The target is a bacterial HEPN domain-containing protein.

Target sequence: MKPLDLIKTARRLAGPTSSRKPRQSDLKRAVSSAYYAMFHTLCQNCADCLIGTAGSARSAPAWRQAYRSVDHGYAKKQCGNKTVTPKFPKDIEDFANLFRTLQEERHLADYDPSSRFTRTETIEHIDAAETAIKDFRSAPISDRRAFAAWTAMQLRKS

Starting binder: QLSAEEKAERAEAEREAYKQAFKNAKEALKDLREVLFPNVETEEEAKAATKENKENKKDFRESLRELYRIFFEDDGEFTEEELEELR

Structure prediction before any mutation:
């Protein structure tokens, strides 16, 4: 799943030209899509940094396993660590802060029937996610590798 | 379909990809250490950074080894050189 394609989907769902009044279901799905755009950006970064990019002599099965092993809850915890995330460059710190916030918004959108979103709020989330994704991808490779380790590697007890 | 020679070449390429991935993981841990402990100024800070990095590296290495077991399945056979790289 390409993260920027998810941003395009989110914009389509929130878009005003086909509807005078946006449906809450479309706005909620747009928020969810914006979150997943950030999540897949994180997954791709983790798999690329730890296993290898498509242009390298990588194991495709290992890459897919690493990609699928990124945990929503653990990533949220690590992105929310106020002692560590400020040590990363601004573009990565901003990604981490927005990831945590947007995961909470996605949870409301997906599971809280009383939650309400305006079109303006939804577009702000989509714009922020797109900016965060692009800025994250432009961050130095060493900092992205460090972040991959920080967000993807959990201790195993056995 | 594939000759024995072609199968052996594929297996060797997969082992080299695994070695490269492990090298990538070690590099990522090194980069994380630089983020966590920049500009160490005291002996006490240097000791803390070294200890935490050793613990993170050990846990990271073990987690990575488990991830790659799927790639090799029932493959506990590494060369002595490869085993040294895992330490």
């Amino acid at each position: 799943m390409k993260p920027l394609d998810l941003i395009k989907t989110a914009r389509r769902l929130a878009g005003p030209t086909s509807s005078r009044k946006p449906r809450q279901s479309d706005l909620k799905r747009a928020v969810s899509s914006a979150y997943y755009a950030m999540f897949h950006t994180l997954c791709q970064n983790c798999a690329d940094c730890l296993i290898g990019t498509a242009g390298s002599a990588r194991s495709a099965p290992a890459w897919r396993q690493a990609y699928r092993s990124v945990d929503h809850g653990y990533a949220k915890k690590q992105c929310g660590n106020k002692t560590v995330t400020p040590k990363f460059p601004k573009d990565i710190e901003d990604f981490a802060n927005l990831f945590r916030t947007l995961q909470e918004e996605r949870h409301l959108a997906d599971y809280d029937p009383s939650s309400r979103f305006t079109r303006t709020e939804t577009i702000e989330h989509i714009d922020a996610a797109e900016t965060a994704i692009k800025d994250f991808r432009s961050a130095p490779i060493s900092d992205r590798r460090a972040f991959a380790a920080w967000t993807a590697m959990q201790l195993r007890k056995s | 379909q594939l000759s024995a020679e072609e199968k052996a070449e594929r297996a060797e390429a997969e082992r080299e990809a695994y070695k490269q991935a492990f090298k990538n993981a070690k590099e990522a841990l090194k980069d994380l250490r630089e983020v966590l402990f920049p500009n160490v100024e005291t002996e006490e800070e240097a000791k803390a950074a070294t200890k935490e990095n050793k613990e993170n590296k050990k846990d990271f290495r073990e987690s990575l080894r488990e991830l790659y077991r799927i790639f090799f399945e029932d493959d506990g056979e590494f060369t002595e050189e490869e085993l040294e790289e895992l330490r």

None of these binders has been made or tested, so every structure and every effect on binding is a prediction.

What happens if the binder's Glu27, which forms a salt bridge with target Arg145, changes to Tyr, and its Leu32, which rests on target Ala146, Ala149 and Trp150, to Val? The variant is less likely to bind, by the model, and is dropped. No reliable placement emerges, so the cause is unclear, though the shorter Val may not fill Leu's space.

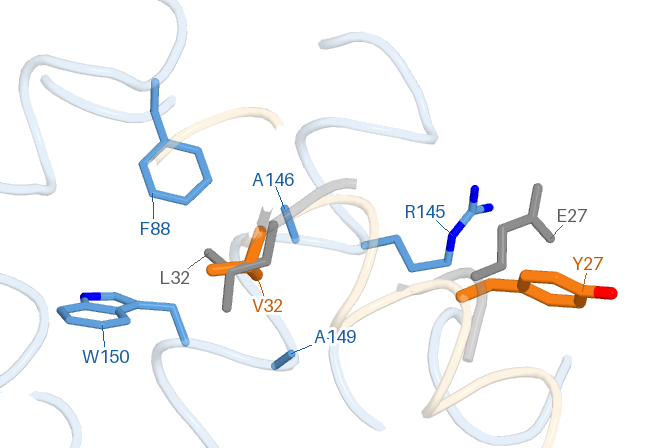
Binder Leu32 to Val and Glu27 to Tyr near target Arg145, Ala149 and Trp150, with old side chains gray, new ones orange and target residues blue. Each close-up shows one of several predicted models, with close polar atoms joined by dashes; the text counts only contacts that most of the models share.

Suppose the binder instead takes Glu27 to Gln, with Leu67 to Phe where Leu touches target Gln65? By the model it is more likely to bind, and it becomes the running best. Gln27 stays against target Arg145 without the salt bridge, Phe67 grazes target Ile51, and binder Phe72 meets target Ala62. The larger ring may help seat the second helix, but the two changes cannot be separated.

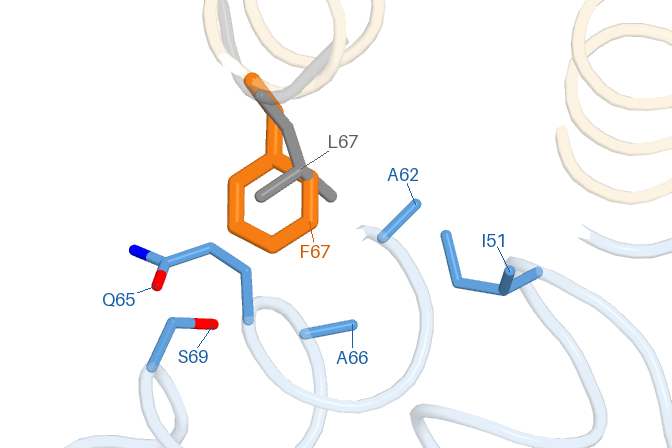
Binder Leu67 to Phe near target Ile51, Gln65 and Ala66.

How does the binder fare with Ala28 to Met, Ala48 to Glu and Glu52 to Ile, when only Ala28 has a steady contact, with target Arg145? The model finds it more likely to bind, and all three are kept. Met28 reaches target Cys49, Leu50, Arg145, Ala148 and Ala149. Ile52 lies on target Thr83, Val84 and Trp150, while Glu48 brushes Thr83. Covering more nonpolar surface probably outweighs a few contacts lost elsewhere.

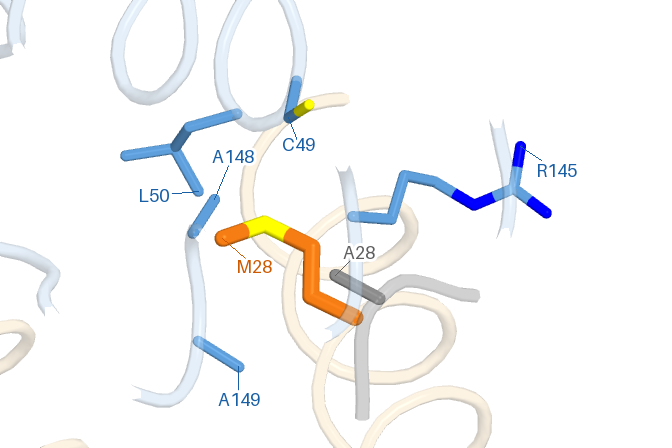
Binder Ala28 to Met among target Cys49, Leu50, Arg145, Ala148 and Ala149.

Binder Ala21 now touches target Leu50, and Phe67 lies across target Leu50, Ile51, Gln65 and Ala66. What follows from Ala21 to Glu, Leu32 to Met and Phe67 to Met? This version is far less likely to bind, by the model, and the running best stands. The binder shifts, Glu21 meets target Ile51, and Met67 retains only Gln65, although Met32 keeps Leu's partners. Losing the ring and putting charge beside nonpolar residues are both plausible costs.

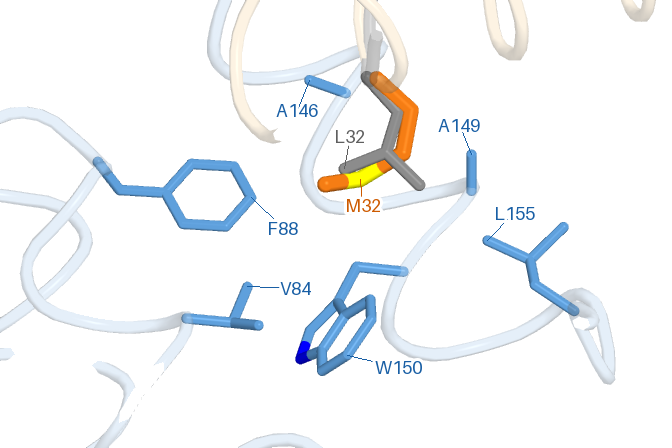
Binder Leu32 to Met near target Ala146, Ala149 and Trp150.

Binder Asp31 forms a salt bridge with target Arg145 and touches Ser142 and Ala146, while binder Phe60 covers target Ala149 and Ala152. What about Asp31 to Asn with Phe60 to Arg? The pair leaves the binder less likely to bind, by the model, and is set aside. Asn31 keeps its neighbors but lacks the charge for a salt bridge, and Arg60 finds no lasting partner. Either loss could matter.

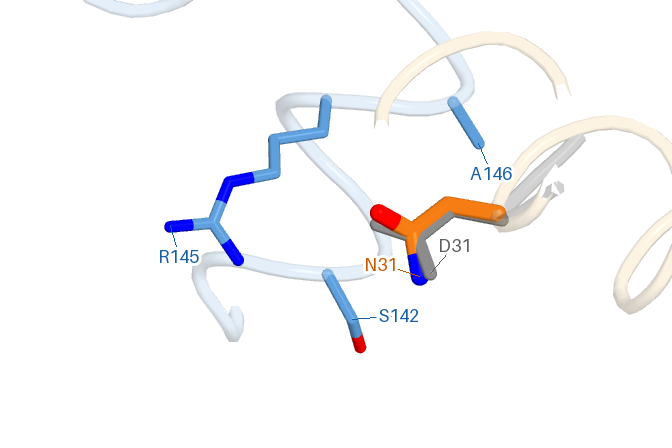
Binder Asp31 to Asn beside target Ser142, Arg145 and Ala146.

And if the binder takes Asp31 to Glu, along with Asp59 to Pro where Asp hydrogen-bonds to target Tyr74? The model rates it less likely to bind, so neither is kept. Glu31 preserves the salt bridge but loses target Ala146, suggesting that length matters as well as charge. Pro59 gives up the hydrogen bond, only skims target Leu155 and may strain its helix.

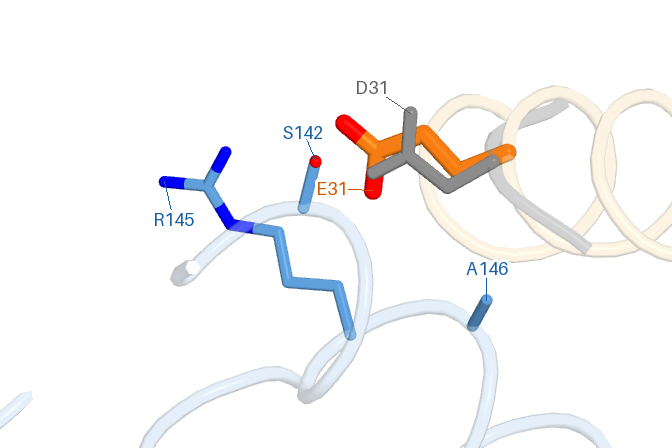
Binder Asp31 to Glu beside target Ser142, Arg145 and Ala146.

The next step pairs binder Gln27 to Glu, beside target Arg145, with Asp59 to Trp, at the bond to target Tyr74. Which way does it go? The design is less likely to bind, by the model, and is discarded. Glu27 makes no steady contact, so restoring the charge does not restore its salt bridge. Trp59 lies on target Leu155, which may be poor compensation for the hydrogen bond.

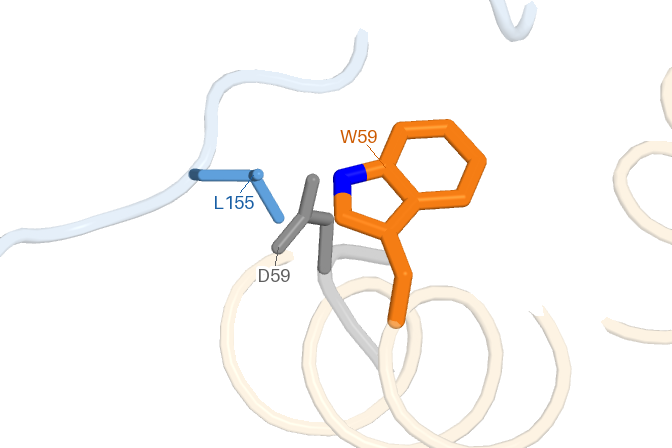
Binder Asp59 to Trp near target Leu155, with the old binder overlaid on the new pose.

Binder Tyr18 hydrogen-bonds to target Gln65, Met28 sits between target Leu50 and Ala149, and Ser63 bonds to the backbone of target Met153. What comes of Tyr18 to Asn, Met28 to Trp and Ser63 to Thr? By the model, the result is far less likely to bind, and it goes no further. There is no dependable pose to inspect, but rigid Trp may be too bulky for a site that flexible Met fits.

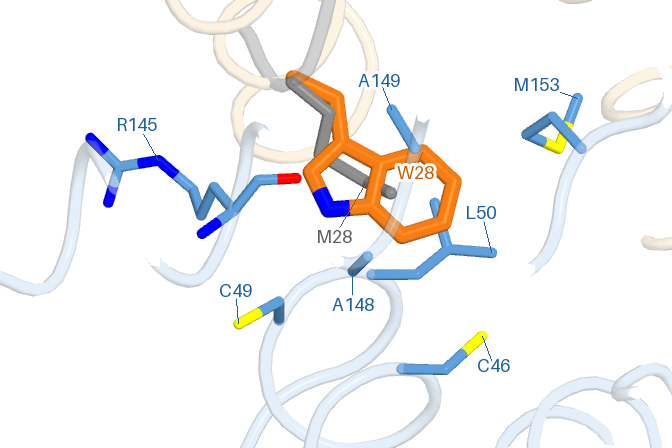
Binder Met28 to Trp among target Cys49, Leu50, Arg145 and Ala149.

Binder Ala21 touches target Leu50, Ile52 rests on target Thr83, Val84 and Trp150, and Phe71 has no steady partner. Where do Ala21 to Glu, Ile52 to Pro and Phe71 to Gln lead? They make the binder less likely to bind, by the model, and are dropped. Pro52 loses Ile's contacts and Gln71 gains none. Glu21 again meets target Ile51 in a shifted pose, hinting that a long, charged side chain fits poorly here.

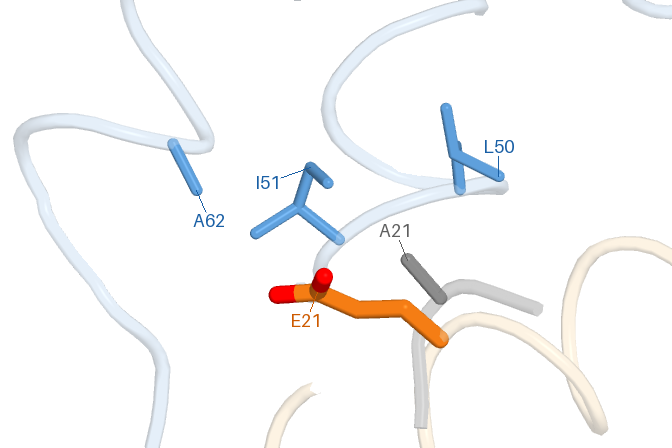
Binder Ala21 to Glu near target Leu50, Ile51 and Ala62.

What if the binder has Ala21 to Val at target Leu50, plus Leu29 to Tyr where Leu just reaches target Ala149? It is about as likely to bind, by the model, so the running best stays. Val21 keeps the Leu50 contact and Tyr29 has no steady one. A small nonpolar residue seems tolerated at 21.

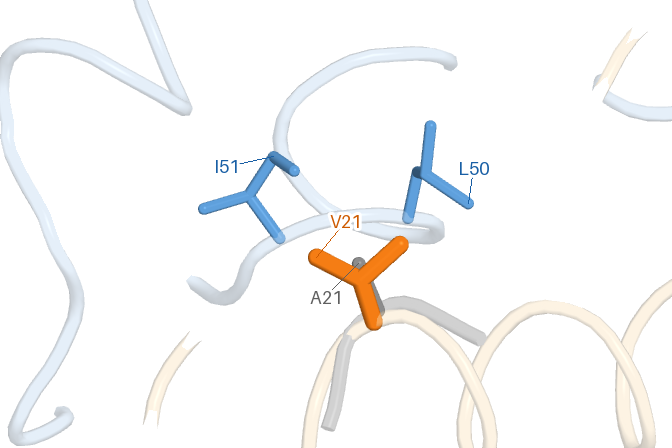
Binder Ala21 to Val beside target Leu50 and Ile51.

Binder Leu64 only grazes target Leu50, as Ile70 does target Gln65. What is the effect of Leu64 to Met and Ile70 to Gln? The model judges this design more likely to bind, making it the running best. Met64 settles against Leu50, perhaps through its longer reach, while Gln70 still touches Gln65 lightly. Binder Asp59 also gains a bond to the backbone of target Arg156, so the credit is uncertain.

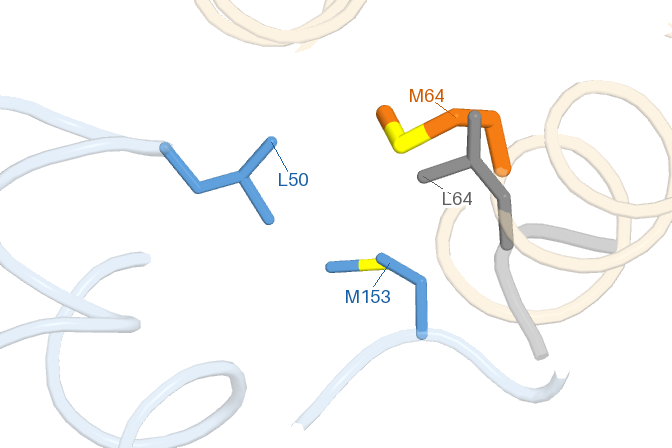
Binder Leu64 to Met near target Leu50 and Met153.

Binder Gln20 has no steady contact, Leu32 remains on target Ala146, Ala149 and Trp150, and Phe60 touches target Ala149 and Met153. How do Gln20 to Asn, Leu32 to Lys and Phe60 to Asn turn out? The variant is far less likely to bind, by the model, and is not kept. Asn20 brushes target Leu50 and Asn60 loses Phe's contacts. Lys32 keeps Leu's neighbors but brings charge to a nonpolar patch, probably at a cost in shedding water.

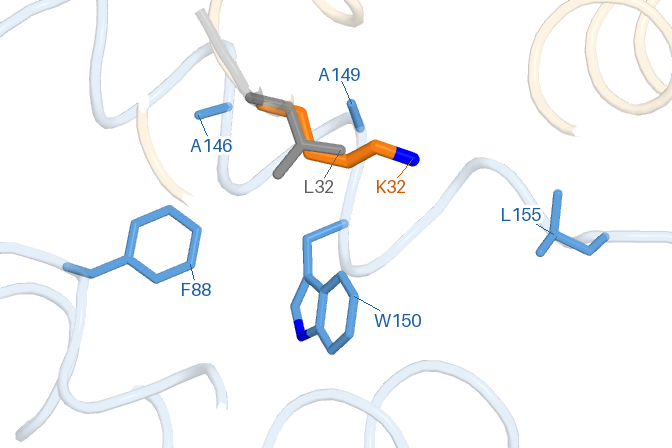
Binder Leu32 to Lys near target Phe88, Ala146, Ala149 and Trp150.

Binder Glu14 hydrogen-bonds to target Ser59 and touches Pro61. What happens with Glu14 to Pro, joined by Leu32 to Pro and Phe67 to Trp at their nonpolar patches? By the model, the binder is far less likely to bind, and the running best holds. No trustworthy pose results. Proline lacks the backbone hydrogen a helix needs, so two of them may disrupt the first helix, obscuring any effect of Trp67.

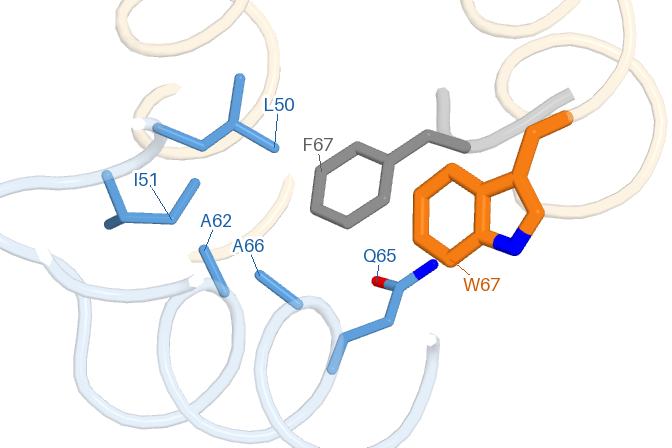
Binder Phe67 to Trp near target Leu50, Ile51 and Gln65, with the variant overlaid on the earlier pose.

Binder Phe67 spans target Leu50, Ile51, Gln65 and Ala66, and Phe71 now touches Gln65. What of Phe67 to Glu with Phe71 to Trp? The model finds this less likely to bind, and both are dropped. Glu67 keeps only a backbone hydrogen bond to Gln65, Trp71 skims target Ala62 and Gln65, and binder Met64 loses Leu50. Uncovering that nonpolar surface is the probable cost.

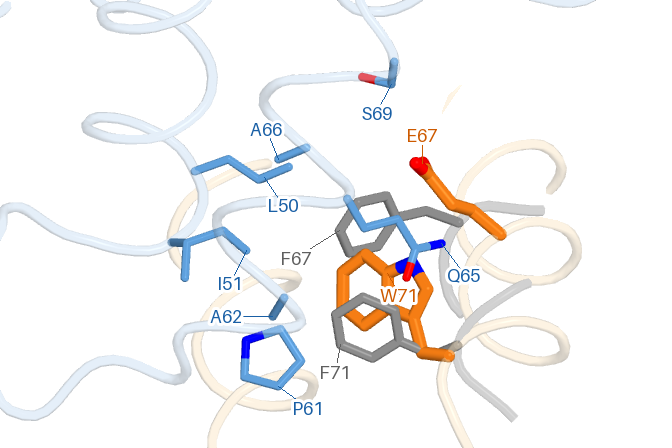
Binder Phe67 to Glu and Phe71 to Trp near target Leu50, Ile51, Ala62 and Gln65.

How does the binder respond to Glu14 to Met, at target Ser59 and Pro61, with Pro38 to Ala and Lys51 to Ala, where neither has a steady contact? It is more likely to bind, by the model, and all three carry forward. Met14 trades the hydrogen bond for nonpolar contact with target Pro61 and Ala62. Binder Glu48 and Ile52 gain contacts, while Asp59 loses some. The alanines stay clear of the target but may steady the helices.

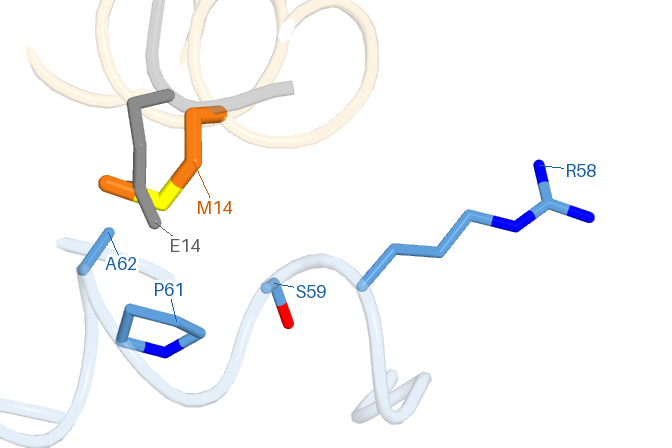
Binder Glu14 to Met near target Ser59, Pro61 and Ala62.

This design is the overall best, with a confidently predicted interface, and by the model it is far more likely to bind than the start.

Final binder: QLSAEEKAERAEAMREAYKQAFKNAKQMLKDLREVLFANVETEEEAKEATAINKENKKDFRESMREFYRQFFEDDGEFTEEELEELR

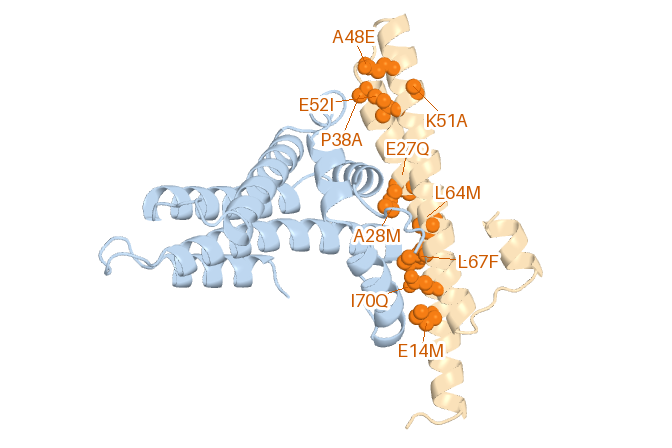
The final complex, with the target pale blue, the binder pale orange and side chains that differ from the start as orange spheres.

Although every step combines changes, the predictions favor broad nonpolar coverage from both binder helices. Met28 fits between target Leu50 and Ala149, Leu32 and Ile52 cover the area around target Trp150, and Phe60, Met64 and Phe67 span target Ala149, Met153, Leu50 and Ile51. Met14 extends the interface to target Pro61. Among polar contacts, the favored design keeps the short, negative Asp31 against target Arg145, with neutral Gln27 nearby, Tyr18 and Gln70 bonded to target Gln65, and Ser63 bonded to the backbone of target Met153. The predictions favor a small nonpolar residue at binder position 21, and weigh against charge at 21, 32, 60 or 67, great bulk at 28, and proline within the helices.